A tyrosine on one of the target's strands sits at the heart of this site, within reach of an aspartate, a histidine and several aliphatic side chains. The target is the FAD-binding FR-type domain of CYC2, the cytochrome c mitochondrial import factor of Saccharomyces cerevisiae.

Target sequence: SYFVKYKISHKRDIDSSHFLLEVTPLFKQKVNIWSLMTAENLWSVEIKQPEVMVVRNYTPLPLKFNPASKEIEILKDGDNADGKLSFYIKKYENGEVARWLHHLPKGHIIEIRGPFIDYEFP

Starting minibinder, 93 residues: MAKDITLGMHMIPVRSPEGEAIHIIALAFDKNGNSISYMKPVNLNDGKSLKEKAIEALEAYKAQLEKWRKNGAKGLDAAIEVAQEKIEEVKAE

In silico complex, binder last:
Amino acid sequence: SYFVKYKISHKRDIDSSHFLLEVTPLFKQKVNIWSLMTAENLWSVEIKQPEVMVVRNYTPLPLKFNPASKEIEILKDGDNADGKLSFYIKKYENGEVARWLHHLPKGHIIEIRGPFIDYEFP
Amino acid sequence: MAKDITLGMHMIPVRSPEGEAIHIIALAFDKNGNSISYMKPVNLNDGKSLKEKAIEALEAYKAQLEKWRKNGAKGLDAAIEVAQEKIEEVKAE
Repeated sequence: SYFVKYKISHKRDIDSSHFLLEVTPLFKQKVNIWSLMTAENLWSVEIKQPEVMVVRNYTPLPLKFNPASKEIEILKDGDNADGKLSFYIKKYENGEVARWLHHLPKGHIIEIRGPFIDYEFP
Repeated sequence: MAKDITLGMHMIPVRSPEGEAIHIIALAFDKNGNSISYMKPVNLNDGKSLKEKAIEALEAYKAQLEKWRKNGAKGLDAAIEVAQEKIEEVKAE
């Protein structure tokens, strides 16, 4: 698989060190990632930080931001979220990818690839 | 070996198909910032305390990690241990 371009579409701070991030594919994807994966298997995506060429694995959450209501919604069964991905992210003092993502404005382009079912915690 | 896994947890208002719900997101992070996330919708109006709701969500998270391990995911033992430690911590508060 290859890195696909997404734009930051919503960001919401939870506390001083945690935030929610929603990203939207820049172009409509032929295969929707939510159609490929189920909650029965652990899966992740890689988000690339290009300045230091580092990737980090994140598990997307089944959430989307509704801009009309200003609410976060849980995806219903069968909802493909138009390919959007949502993440719950902790900022570490020395966590380069997480802090980079936190600083990026809405509309900024990032690169993501996946899904992966083989990521293994150390 | 498990020392580099930490757990984060919050209750965040969301809307579910059954109406408004609060959920608890629990995360296991390795030292490099890779993460496993989980959420469980929780009914704010079920009469349970915030402590009880947090314990239920953590137990559900632990159960989900155990299911993923049973289904072949690797490297989850430390995350499961951290989840159990957090459950015990919250119970003792």

All structures here are computed, and every statement about binding is a prediction from a modeled interface, not a measurement.

The tyrosine is Y88, and the binder's first and second strands both rest against it. The first strand also pairs with the target backbone at I72 and I74, and the third pairs with target N57. The binder's first helix and the loop after it cover target L42 and reach E120. Each variant is made from, and compared with, the best design so far, called the parent.

L27Y changes a leucine on the binder's second strand that lies against target Y88. Swapping in L27Y is predicted to leave an equally good binder, so the parent stays. The tyrosine keeps the Y88 contact, and gains at binder F29 may offset losses at binder I25 and N34.

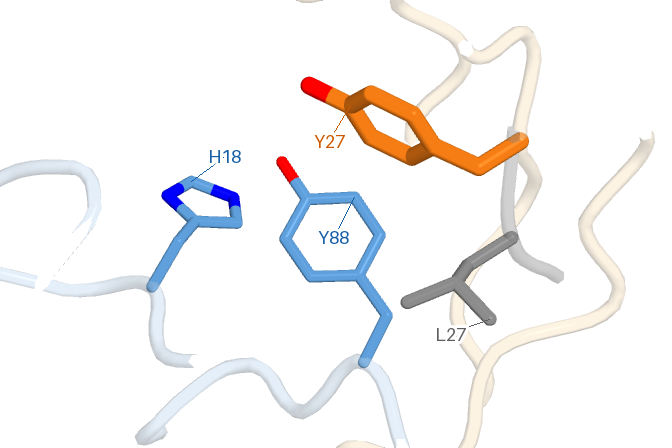
L27Y beside target H18 and Y88, with the old side chain gray, the new one orange and target residues blue. Dashes in these pictures mark polar contacts in a single prediction; only those that persist from model to model count as bonds in the text.

S35I replaces a third-strand serine whose backbone pairs with target N57. The mutation is worth a look because it is predicted to impair binding, and it is not kept. The isoleucine meets target L61 and Y88, but the pose shifts, the N57 pairing disappears and binder H10 loses its hydrogen bond to target D15. Making room for the branched side chain probably costs more than its nonpolar contacts return.

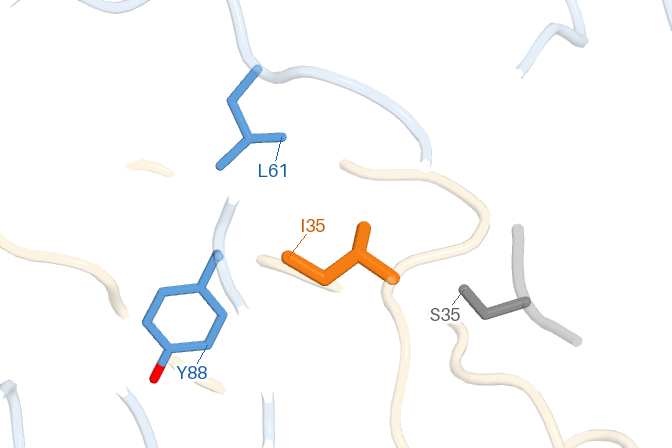
S35I with target L61 and Y88, the old binder laid onto the new pose.

H10F alters a first-strand histidine that nestles among target I14, H18 and Y88 and hydrogen-bonds to D15 and Y88. Given H10F, the variant is expected to fall far short of the parent in binding. Phenylalanine still touches H18 and Y88 but loses I14 and the hydrogen bonds. A ring without nitrogens likely leaves the target's carboxylate and hydroxyl short of a partner.

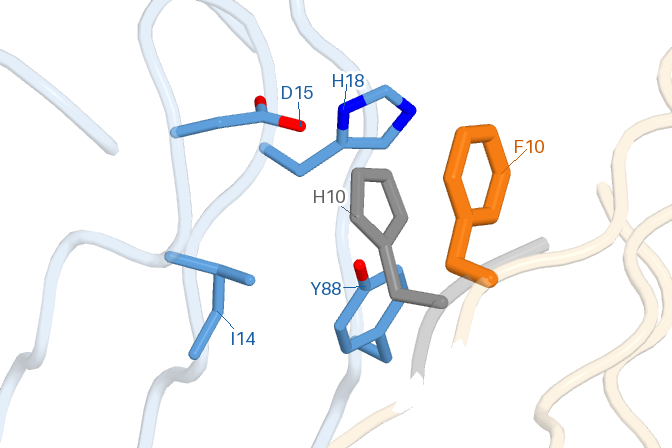
H10F among target I14, D15, H18 and Y88.

H10K puts a flexible, charged chain in place of the same histidine, the partner of target D15 and Y88. After H10K, the binder shows a predicted loss in affinity relative to the parent. Lysine forms a salt bridge with D15 and stays against target I14, but gives up H18 and Y88. Pairing with the aspartate is apparently only part of this position's job.

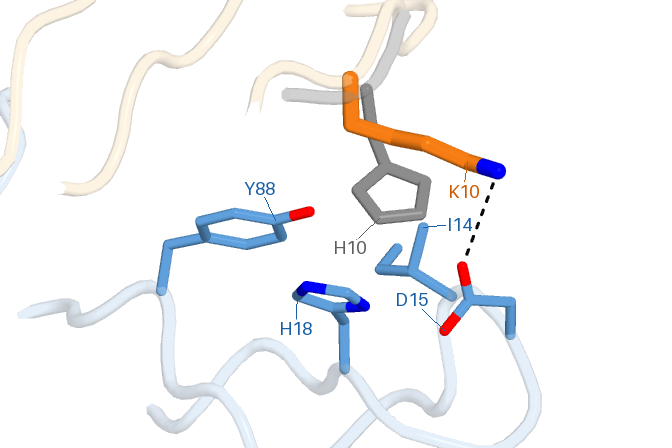
H10K with target I14, D15, H18 and Y88.

N32R changes a binder loop residue whose backbone hydrogen-bonds to target R56. Swapping in the arginine leaves modeled binding about as strong as before, and the parent is retained. The contacts are unchanged, probably because a bond made by the main chain asks little of the side chain.

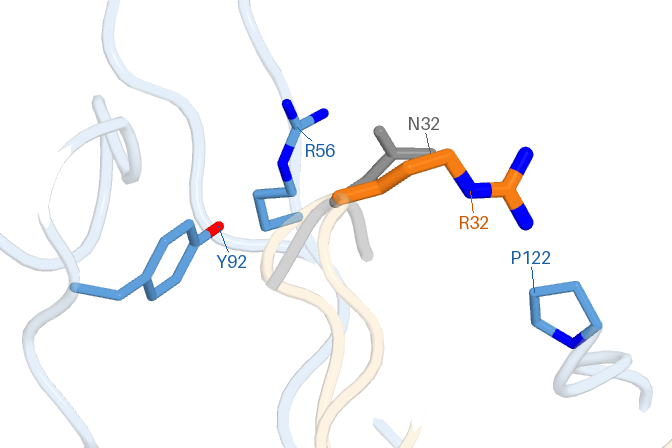
N32R near target R56, Y92 and P122.

H10N brings a small amide to the binder position that touches target I14, D15, H18 and Y88. It merits a look because it weakens predicted binding. Asparagine hydrogen-bonds to D15, H18 and Y88, yet no longer lies snugly against H18. Both polar replacements keep a bond to D15 and cost less than phenylalanine, which suggests that polarity matters most and that histidine's ring adds a fit neither can match.

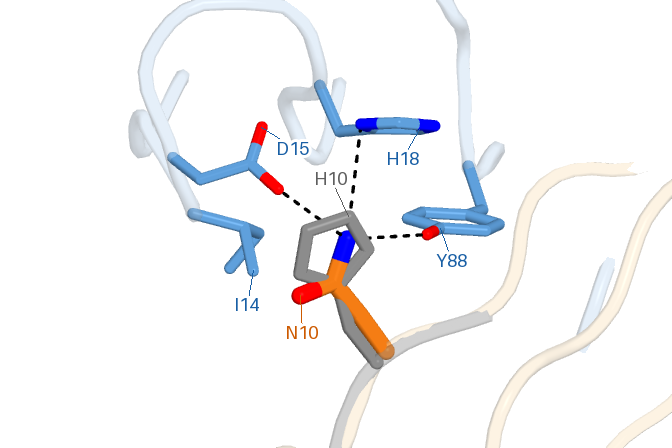
H10N surrounded by target I14, D15, H18 and Y88.

G75F adds an aromatic ring to the loop between the binder's helices, where glycine only grazes target E120 and F121. Given G75F, the variant is expected to bind far more weakly than the parent. The ring reaches F121, but binder D30, N34 and A73 lose their close fit against target P122, Y119 and L42, respectively. The added bulk may pry this part of the interface open.

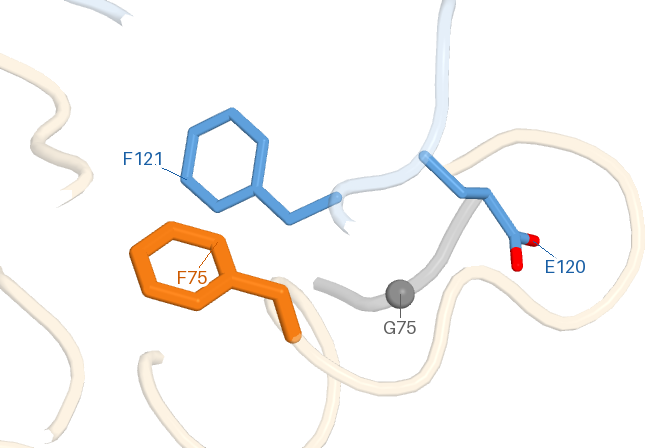
G75F next to target E120 and F121.

S37A removes the hydroxyl from a third-strand serine that touches target L61 and makes a backbone hydrogen bond to T59. After S37A, computed affinity drops below the parent's. Alanine keeps the L61 contact, but the bond to T59 is gone. Since alanine has the same backbone atoms, the effect is presumably indirect, perhaps a small change in how the strand sits.

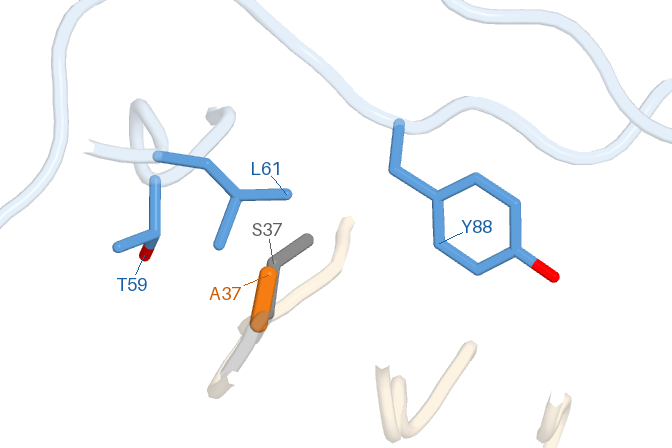
S37A with target T59, L61 and Y88.

G75I places a branched aliphatic chain at the binder glycine that skims target E120 and F121. Swapping it in is predicted to give a weaker binder. Isoleucine contacts F121, while binder D30, A73 and K74 let go of target P122, L42 and E120, respectively. As with phenylalanine, a local gain comes with losses nearby, so the loop may need glycine's small size or backbone freedom.

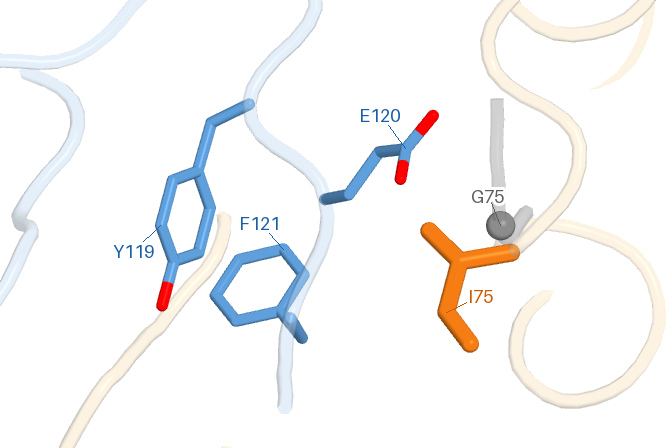
G75I beside target Y119, E120 and F121.

V14Y enlarges a first-strand valine that rests on target I72 and I74. It is worth a look because it hardly moves predicted binding, and the parent stands. Tyrosine keeps those contacts, and new hydrogen bonds link binder T6 to target K90 and binder D30 to target Y92. These may balance some fraying nearby, where binder R15 loses its backbone pairing with I74 and binder P17 leaves target K76.

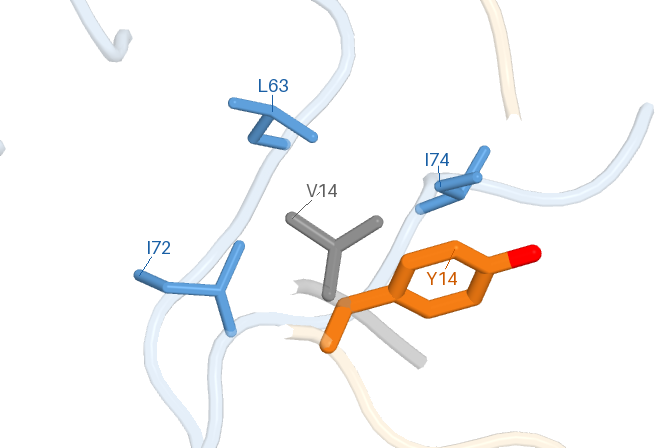
V14Y against target L63, I72 and I74.

V14L lengthens that same valine, the neighbor of target I72 and I74, by one carbon. Given V14L, the variant is expected to fall short of the parent in binding. Leucine holds on to I72 and I74 and adds target L63, so the contacts do not explain the decline. Nor does size alone, since the larger tyrosine is tolerated.

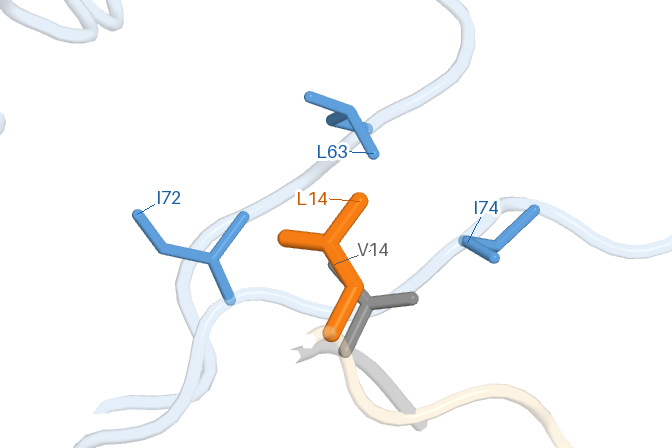
V14L with target L63, I72 and I74.

K74S shortens a binder loop lysine that lies along target E120. After K74S, the binder shows a loss in modeled affinity. Serine still touches E120, although binder M39 parts from target I74. The lysine's positive charge may be useful beside the glutamate even without a salt bridge.

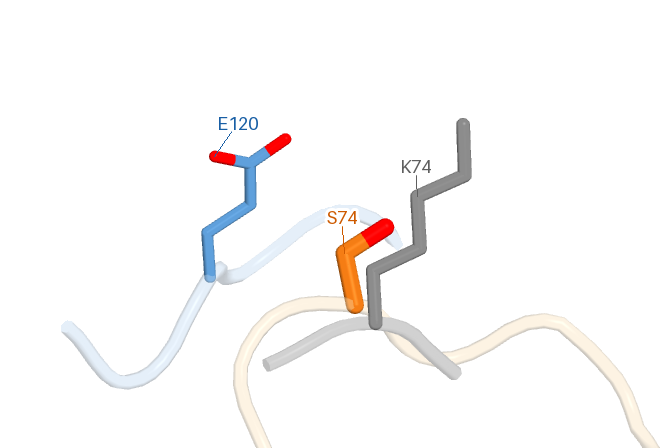
K74S beside target E120.

V14I keeps the branching of the binder valine over target I72 and I74 and adds a methyl group. Swapping in isoleucine is predicted to leave the binder weaker. The side chain now meets target L63, E73 and I74 but not I72, and binder H10 slips off target I14. Those losses may contribute, but leucine also fares worse without them, so no single explanation covers this position.

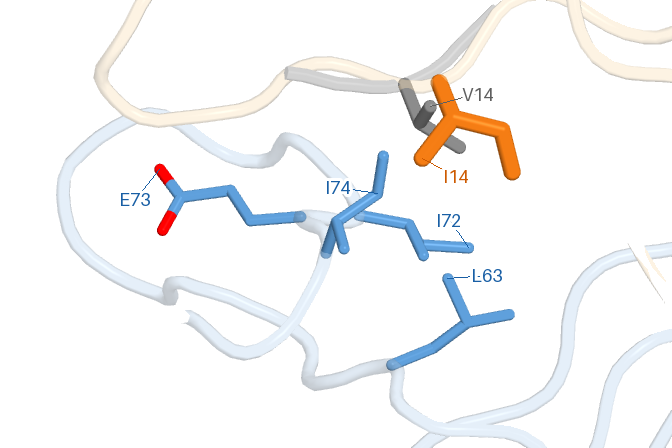
V14I among target L63, I72, E73 and I74.

F29A strips the ring from a second-strand phenylalanine that leans on target K90 and Y92. It deserves a look because it improves predicted binding, and this variant becomes the parent. The alanine merely brushes target F121, but the binder's first strand gains ground: T6 meets K90, and the M9 backbone hydrogen-bonds to target Y88. Binder V14 also trades target I72 for L63. Removing the ring plausibly lets the first strand settle closer to the target.

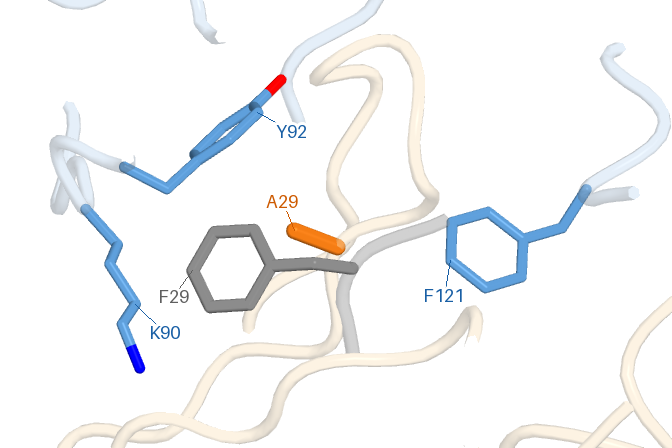
F29A with target K90, Y92 and F121.

L76T, made on the F29A parent, changes a second-helix leucine that touches target L42 and F121. Given L76T, the variant is expected to trail the parent in binding, so leucine stays. Threonine loses F121 and scarcely reaches L42. It is probably too short and too polar to cover this hydrophobic patch.

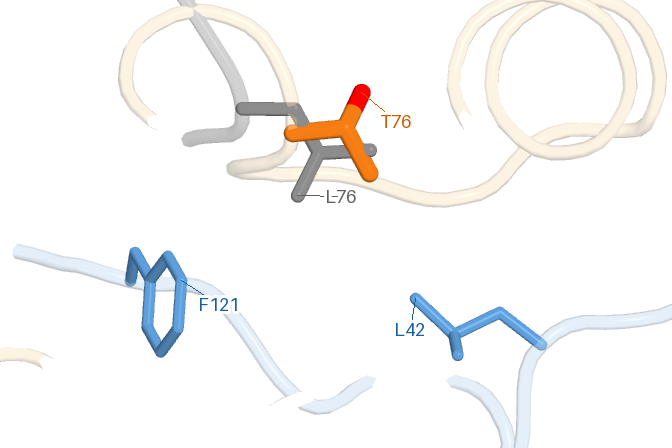
L76T near target L42 and F121.

I5L moves the branch point of a side chain near the binder's N terminus that sits against target F121. After I5L, predicted affinity is lower than the parent's, and the mutation is dropped. Leucine still touches F121, while binder N34 loses its close contact with target N57 and binder S35 gains a backbone bond to target T59. These small changes offer no clear reason for the result.

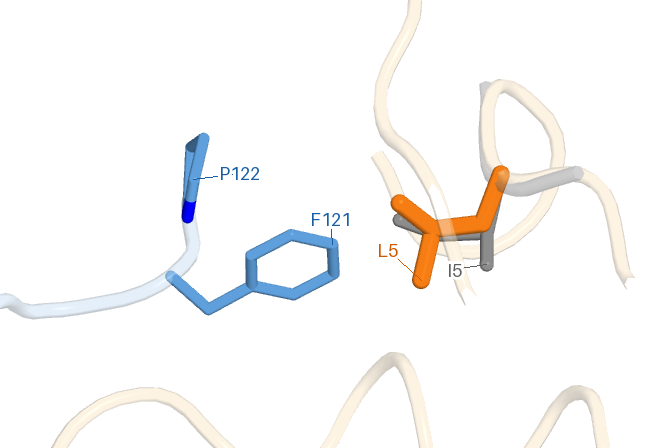
I5L beside target F121 and P122.

D30E adds a methylene to a second-strand aspartate that, in the parent, lies against target F121 and P122. Swapping in D30E is predicted to make a far stronger binder, and the mutation is kept. The glutamate takes a different partner, lying along target K90 and hydrogen-bonding to its backbone. Binder T6 now also hydrogen-bonds to K90, and binder H10 to target S17, while binder V14 loses target L63 and E73. The longer chain likely lets the carboxylate reach the target's main chain, favoring an arrangement with a richer polar network.

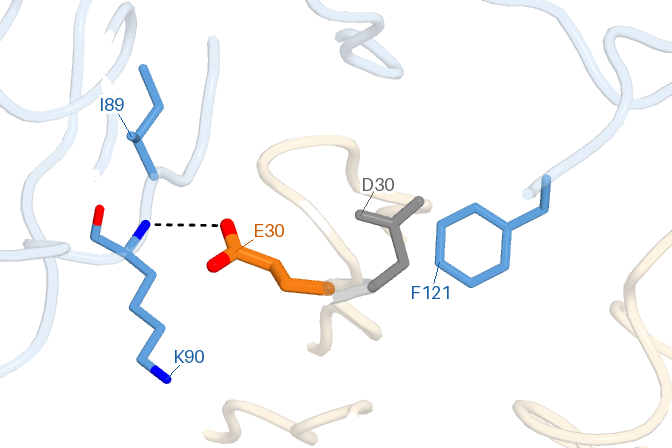
D30E with target I89, K90 and F121, the old binder laid onto the new pose.

The best design overall is F29A/D30E, predicted to bind far better than the start, with a confidently modeled interface.

Final sequence: MAKDITLGMHMIPVRSPEGEAIHIIALAAEKNGNSISYMKPVNLNDGKSLKEKAIEALEAYKAQLEKWRKNGAKGLDAAIEVAQEKIEEVKAE

Its second strand meets the target differently. The start uses binder I25, L27, F29 and D30, whereas the final design uses I24, A26, A28, E30 and K31, which suggests a shift in register. The small A26 and A28 lie over target Y88, and binder K31 takes over the contact with target F121 and P122. D30E is tested only on top of F29A, so its effect alone is unknown.

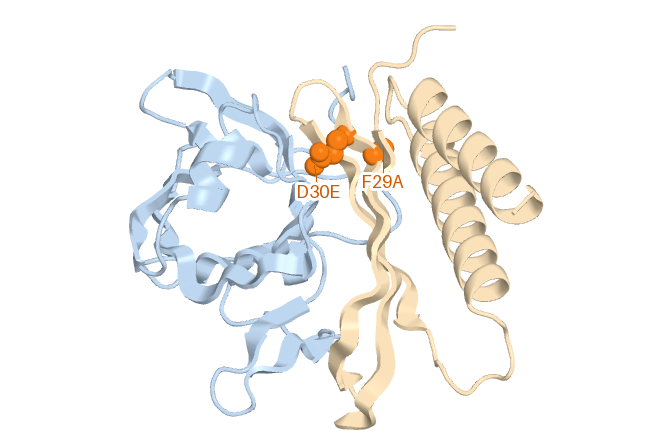
The whole final complex, with the target pale blue, the binder pale orange and the F29A/D30E side chains as orange spheres.

Against this target, the predictions favor a binder that pairs its backbone with the target's, R15 with target I72 and I74 and S35 with target N57. They favor histidine at binder position 10, where a polar ring serves target D15, H18 and Y88 together. On the binder's second strand, they favor a small alanine at 29 followed by a glutamate long enough to reach the backbone of target K90. Around target L42, E120 and F121, the preferred binder residues are the hydrophobic I5 and L76, the positively charged K74 and glycine at 75.

The predictions disfavor bulk at binder positions 35 and 75, a nonpolar ring at 10, alanine for serine at 37, and leucine or isoleucine at 14. Tyrosine at 14 or 27 and arginine at 32 are tolerated without benefit. An added hydrophobic contact is best judged by what it displaces, since here it often accompanies weaker modeled binding.